The target is a nucleotidyl transferase AbiEii/AbiGii toxin family protein from Thermodesulfobacteriota.

Target sequence: MSGEAVIHIDILSDAQKKVLPALGKALANTDFYLAGGTALALQVGHRQSMDFDWFIPKLGDPEILFNRLKSLDIVFEIQSISFETVYLSIGTIQMSFIGYEYPMLQPKVLWTEFGVHLAGMNDIACMKLSAIASRGSRKDFF

Starting binder: MERKVDLSEEEEDKLADKFISLFNRIMNDDSLSDKSKDEFTLLLLFQIDYYFGDEDERRRRRQ

The two are predicted to dock like this:
Amino acid sequence: MSGEAVIHIDILSDAQKKVLPALGKALANTDFYLAGGTALALQVGHRQSMDFDWFIPKLGDPEILFNRLKSLDIVFEIQSISFETVYLSIGTIQMSFIGYEYPMLQPKVLWTEFGVHLAGMNDIACMKLSAIASRGSRKDFF
Amino acid sequence: MERKVDLSEEEEDKLADKFISLFNRIMNDDSLSDKSKDEFTLLLLFQIDYYFGDEDERRRRRQ
């Protein structure tokens, strides 16, 4: 039985597949990685997932991200910018770019077709629980 | 849209604490193989999504 992850690209819409080549080039040689529900669905294949949620240890100045997207002629619309968080859309596809400073529990998975990394499942679980705990126990997200 | 019926804020906090405690206990159990930890984590992820919905989607809705 193989222990290697299989990437289930069929859980993505045609629109998502269409943006991935340019988006992968824009994020190449950065510390961004995919996590959240789409990263899980790519690894498990259990359902479709409509968004891309990107994470990086430190987001920093969002203009660096925007310039990378512009340099590849990617048209995007900024939804919001806050501390270490950018929400934007490319066409109909919603995306987030979020700073996540905590160390990973396990190695990331390389998705060679597009040159992007995915968080492993233990890290996806940790990140989901951290987000839930922050909402429930600390009401200062405002 | 697979969220369970609405939980109160207190109920959500208690359930989240239980999931966090269980996750931490499993991750810190050196008697478990990496494969066993992965299997537990997958089951836990399905439970998280059942009770809280996709946290990324929830985060976007709050924005």

Every structure and outcome here is a computer prediction, and none has been measured at the bench.

## Variant 1: L42W

We begin with L42W, and predicted affinity decreases sharply. Leu42, on the binder's second helix, rests against the target's Val44 and Met121. With tryptophan there, no reliable binding arrangement emerges, perhaps because the indole needs too much room. The starting design remains our template.

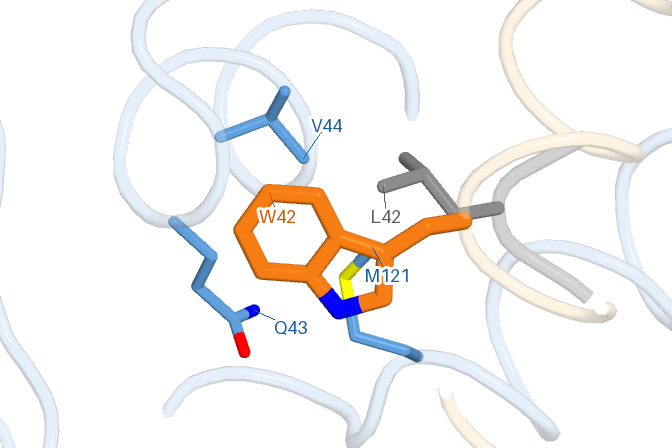
L42W, with the old side chain gray, the new one orange, and target residues Gln43, Val44 and Met121 blue. The close-ups each come from a single predicted structure, whose polar contacts are dashed; the text counts only contacts that most of the models share.

## Variant 2: D38I and D56H

Pairing D38I with D56H greatly decreases predicted affinity. The binder's Asp38 only grazes the target, while Asp56, in the third helix, hydrogen-bonds to the backbone of target Gly37 despite the like-charged Asp53 nearby. The variant cannot be placed with confidence, and either substitution could be responsible.

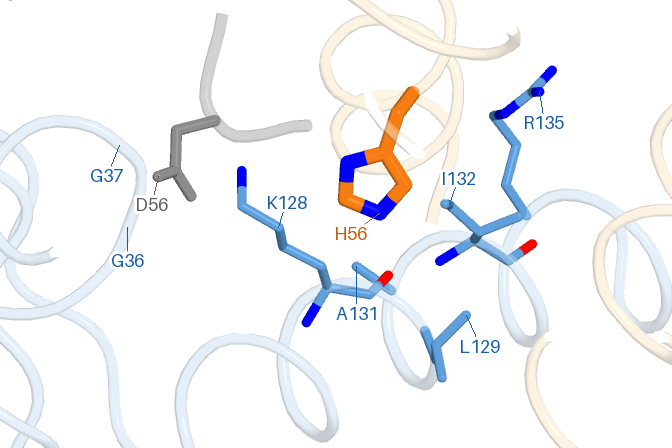
D56H, with the variant laid onto the earlier pose, near target Gly36, Gly37 and Lys128.

## Variant 3: A16F

With A16F, predicted affinity increases. Ala16, in the binder's first helix, scarcely reaches target Ile132. Phenylalanine spreads across Leu129, Ile132 and Ala133, plausibly burying more of this nonpolar surface. The binder also shifts, and its Asp38 gains a hydrogen bond to target Gln106. This becomes the template.

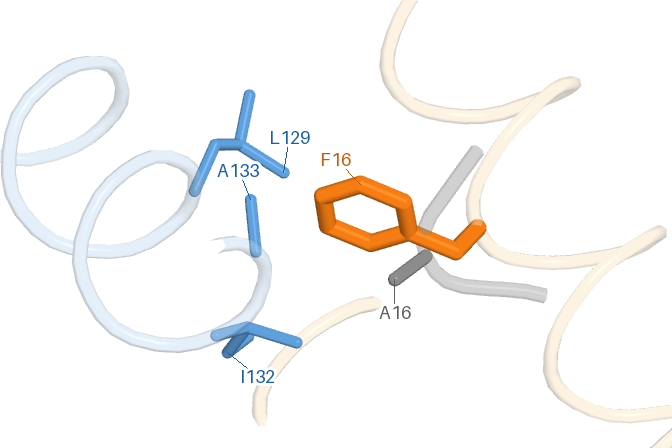
A16F beside target Leu129, Ile132 and Ala133.

## Variant 4: F16W

Next comes F16W, which decreases predicted affinity steeply. Tryptophan keeps target Leu129 and Ile132 but loses Ala133. The binder's Ile48 and Phe52 also lose contacts, so the larger ring may disturb the neighboring helix.

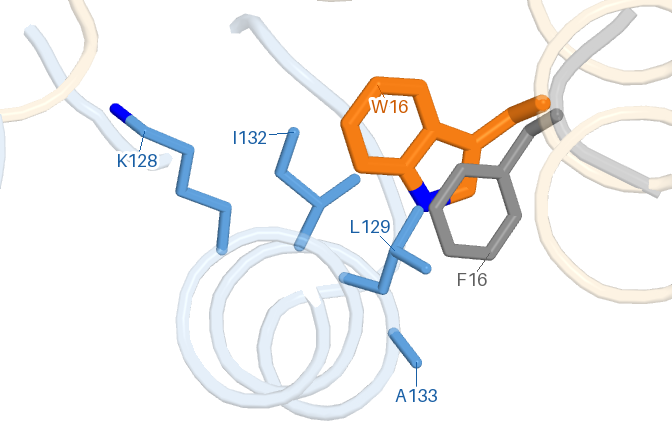
F16W with target Lys128, Leu129, Ile132 and Ala133.

## Variant 5: F23L

F23L brings a large decrease in predicted affinity. From the binder's first helix, Phe23 spans the target's Leu105, Asn122, Ala125, Cys126 and Leu129. Leucine holds only Ala125 and Cys126. Being hydrophobic is apparently not enough here; the ring's breadth seems to matter.

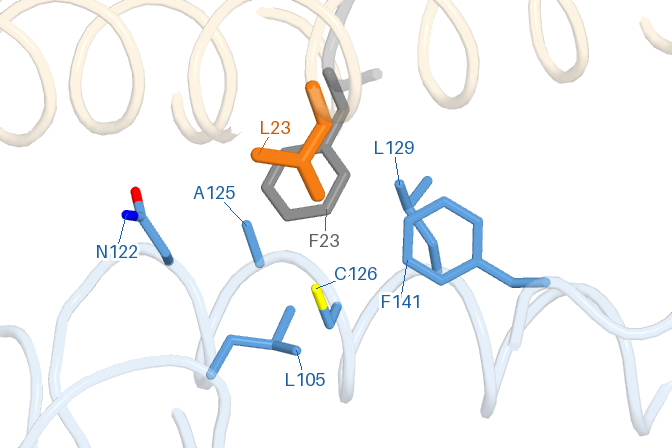
F23L among target Leu105, Asn122, Ala125, Cys126 and Leu129.

## Variant 6: T41V

For T41V, predicted affinity decreases substantially. Thr41, in the binder's second helix, touches target Met121 and hydrogen-bonds to Asn122. Valine has nearly the same shape and touches both, but lacks the hydroxyl. The lost hydrogen bond is the likely cost.

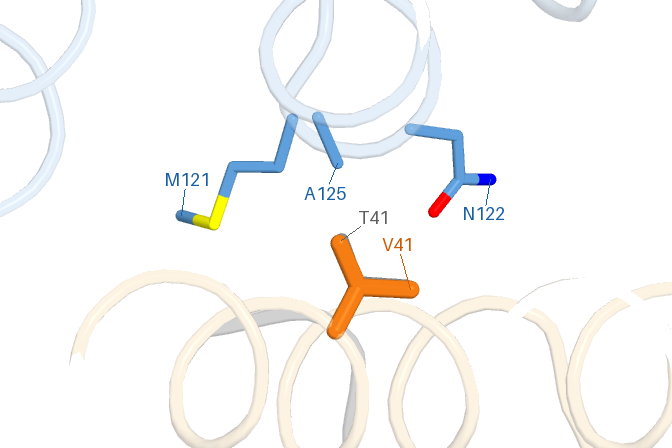
T41V next to target Met121, Asn122 and Ala125.

## Variant 7: E9Y

Predicted affinity decreases with E9Y. Early in the binder's first helix, glutamate just brushes target Ser137, and tyrosine just brushes Gly136. New salt bridges actually appear elsewhere, so the contacts do not explain the decrease.

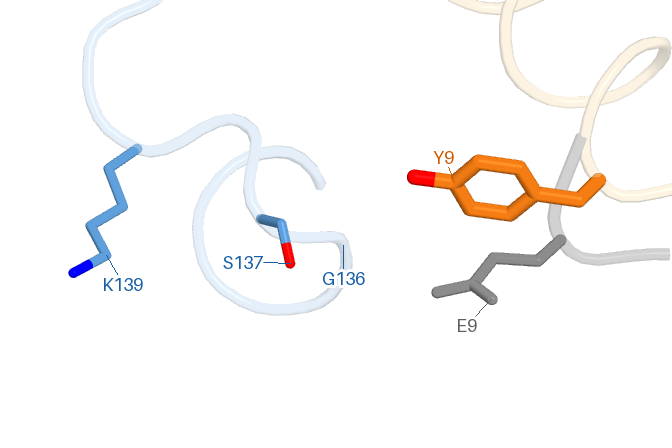
E9Y near target Gly136, Ser137 and Lys139.

## Variant 8: L42R

Now take L42R: predicted affinity decreases markedly. Arginine still meets target Val44, as leucine does, but it brings a long, charged side chain to a nonpolar spot. That probably outweighs a salt bridge gained between binder Glu55 and target Arg135.

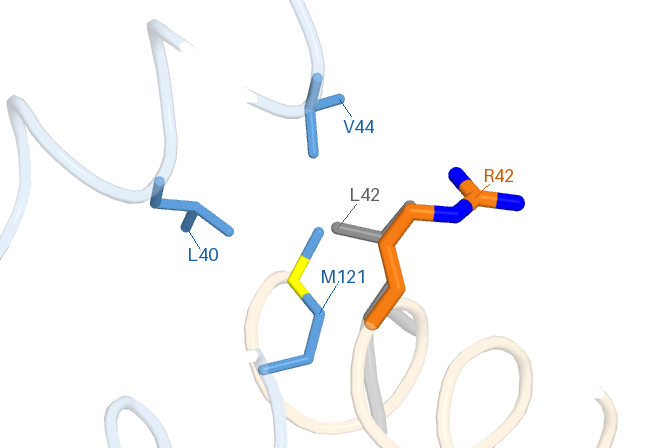
L42R beside target Leu40, Val44 and Met121.

## Variant 9: R58F

R58F leaves predicted affinity essentially unchanged. Arg58, in the binder's third helix, lies against target Phe141 and Phe142, whereas phenylalanine merely skims Arg135. The arginine's contacts seem dispensable, though the template keeps it.

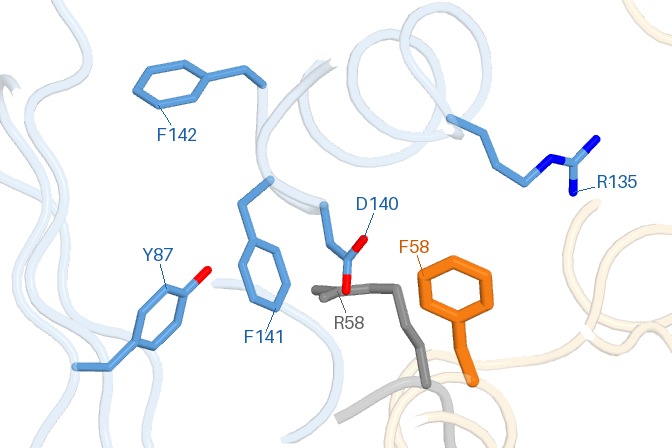
R58F with target Arg135, Phe141 and Phe142.

## Variant 10: L42F

With L42F we see predicted affinity decrease heavily. Leucine sits against target Val44, but the phenylalanine variant finds no dependable pose. Together with tryptophan and arginine, this suggests a site with little room for anything larger than leucine.

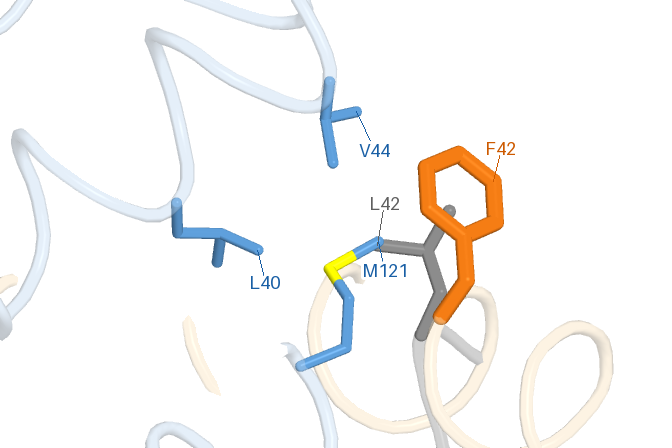
L42F near target Leu40, Val44 and Met121.

## Variant 11: F23D and D56S

Combine F23D with D56S, and predicted affinity decreases drastically. A charge replaces the ring covering the patch around target Ala125 and Leu129, while binder position 56 gives up the aspartate that hydrogen-bonds to target Ser49. No trustworthy complex results. F23L makes us suspect position 23, but this pair cannot settle it.

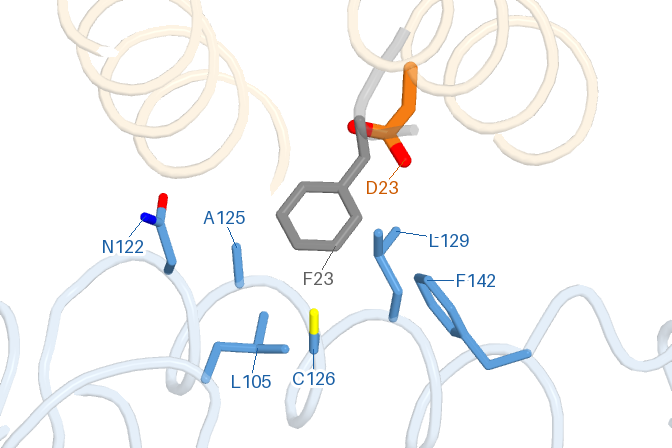
F23D among target Leu105, Ala125, Cys126 and Leu129.

## Variant 12: M27L

After M27L, predicted affinity is about the same. Met27, in the binder's first helix, contacts target Asn122; leucine does too, and adds Leu105. Either medium-sized nonpolar side chain appears adequate, and the template retains methionine.

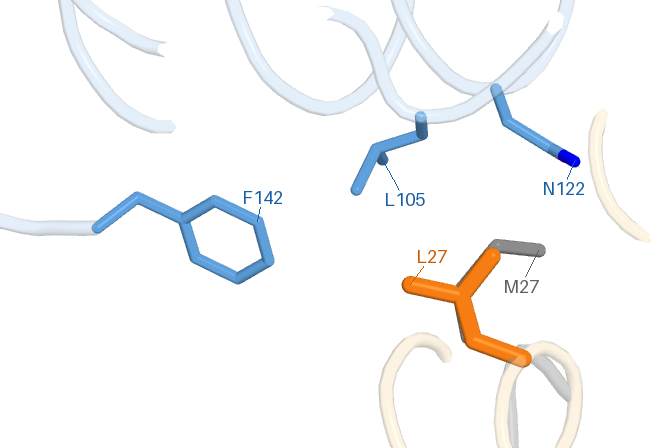
M27L beside target Leu105 and Asn122.

## Variant 13: L45I

The substitution L45I increases predicted affinity. From the binder's second helix, both isomers contact the target's Leu40, Ile124, Ala125 and Lys128, and binder Ile48 even loses its contact with Lys128. The contacts do not account for the gain, though isoleucine's branching may fit more snugly. Ile45 joins Phe16 in the template.

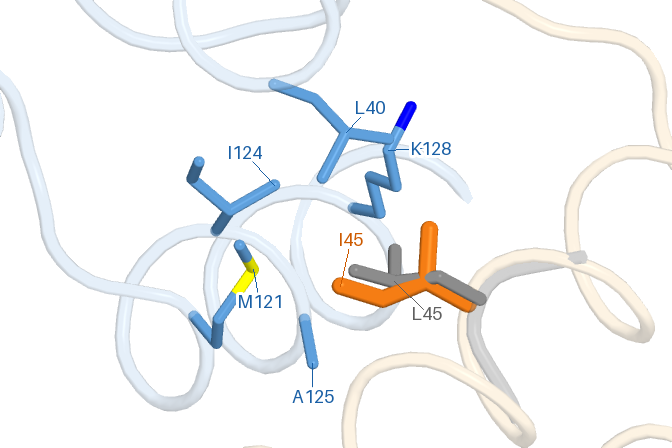
L45I surrounded by target Leu40, Ile124, Ala125 and Lys128.

## Variant 14: F46N and D54E

Together, F46N and D54E produce a major decrease in predicted affinity. The binder's Phe46 leans on target His46, while asparagine makes no lasting contact. In the binder's loop, Asp54 forms a salt bridge with target Arg47, which glutamate hardly touches. The pose also moves, and we cannot apportion the loss between the substitutions.

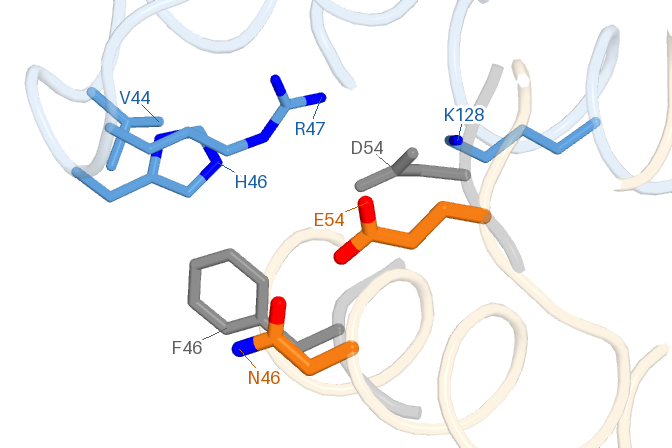
F46N and D54E near target His46 and Arg47.

## Variant 15: F16L and D56A

When F16L accompanies D56A, predicted affinity holds roughly steady. Leucine keeps target Ile132 and Ala133 but gives up Leu129, Arg138 and Phe141. Alanine removes both a salt bridge to target Arg47 and a likely repulsion from Asp51. The binder shifts, and the effects may cancel or each be small. The template stays as it is.

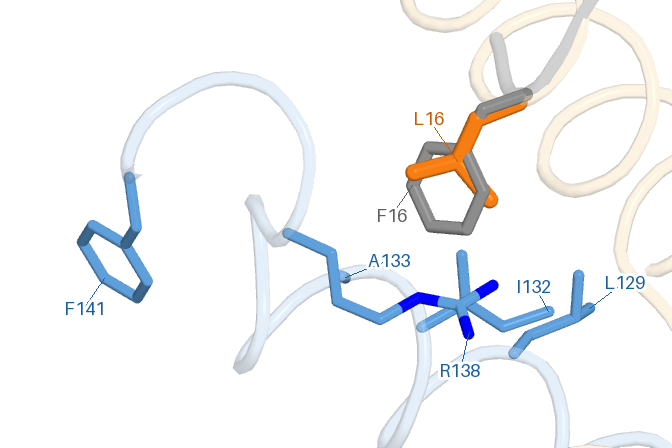
F16L with target Leu129, Ile132, Ala133, Arg138 and Phe141.

## Variant 16: F52L and D54R

Under F52L and D54R, predicted affinity decreases severely. The binder's Phe52 normally covers target Ile132, and its Asp54 pairs with target Arg47. The variant has no convincing placement. Lost packing or repulsion between arginines could each contribute, and neither is tested alone.

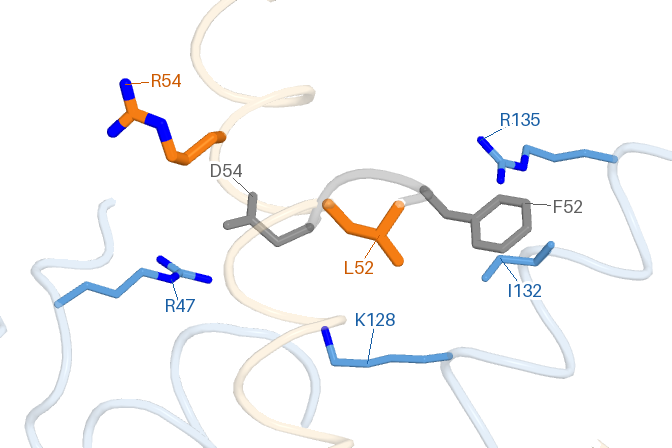
F52L and D54R, with the variant laid onto the earlier pose, near target Arg47, Lys128 and Ile132.

## Variant 17: D38R and D56I

D38R with D56I increases predicted affinity. Arg38 keeps the contact with target Met121 but loses aspartate's hydrogen bond to Gln106. Position 56 gives up its salt bridge to target Arg47, escapes the like charge of Asp51, and, as isoleucine, settles against the target's strand residues Asp53 and Phe55.

The pose shifts too, bringing binder Leu42 onto target Leu40 and Met121. Trading a charge for packing may help, but the gain belongs to the pair, and both substitutions are kept.

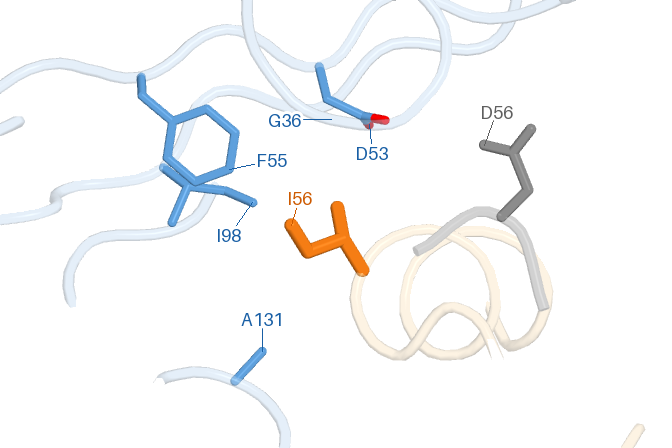
D56I, with the old binder laid onto the new pose, beside target Asp53, Phe55 and Ile98.

## What this target wants

The best design carries A16F, D38R, L45I and D56I. Its modelled interface is confident, and its predicted affinity is far above that of the start.

Final binder: MERKVDLSEEEEDKLFDKFISLFNRIMNDDSLSDKSKREFTLLLIFQIDYYFGDEIERRRRRQ

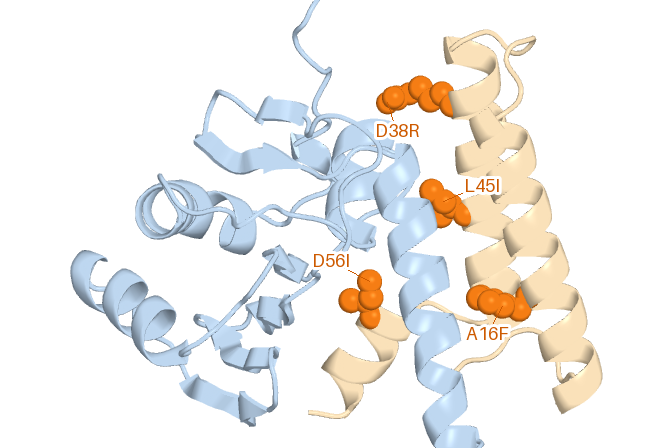
The final complex, with the target pale blue, the binder pale orange, and side chains that differ from the start as orange spheres.

The predictions favor well-fitted nonpolar side chains along the target helix that runs from Met121 to Arg135. On the binder, that means phenylalanine at 16 and 23, leucine at 42 and isoleucine at 45. Threonine is preferred at 41, although its hydrogen bond is absent from the final model. Phe46, Phe52 and Asp54 look worth keeping, with the caution that they are only changed in pairs.

Around that core, the final model pairs binder Asp49 and Asp54 with target Lys128, binder Glu55 with target Arg135, and binder Arg60 with target Asp51 and Asp53. Arg38 and Ile56 are favored together, while positions 27 and 58 show some tolerance.

The predictions argue against tryptophan at 16, shrinking the ring at 23, removing the hydroxyl at 41, and bulk or positive charge at 42. Fit appears to count for more than size alone.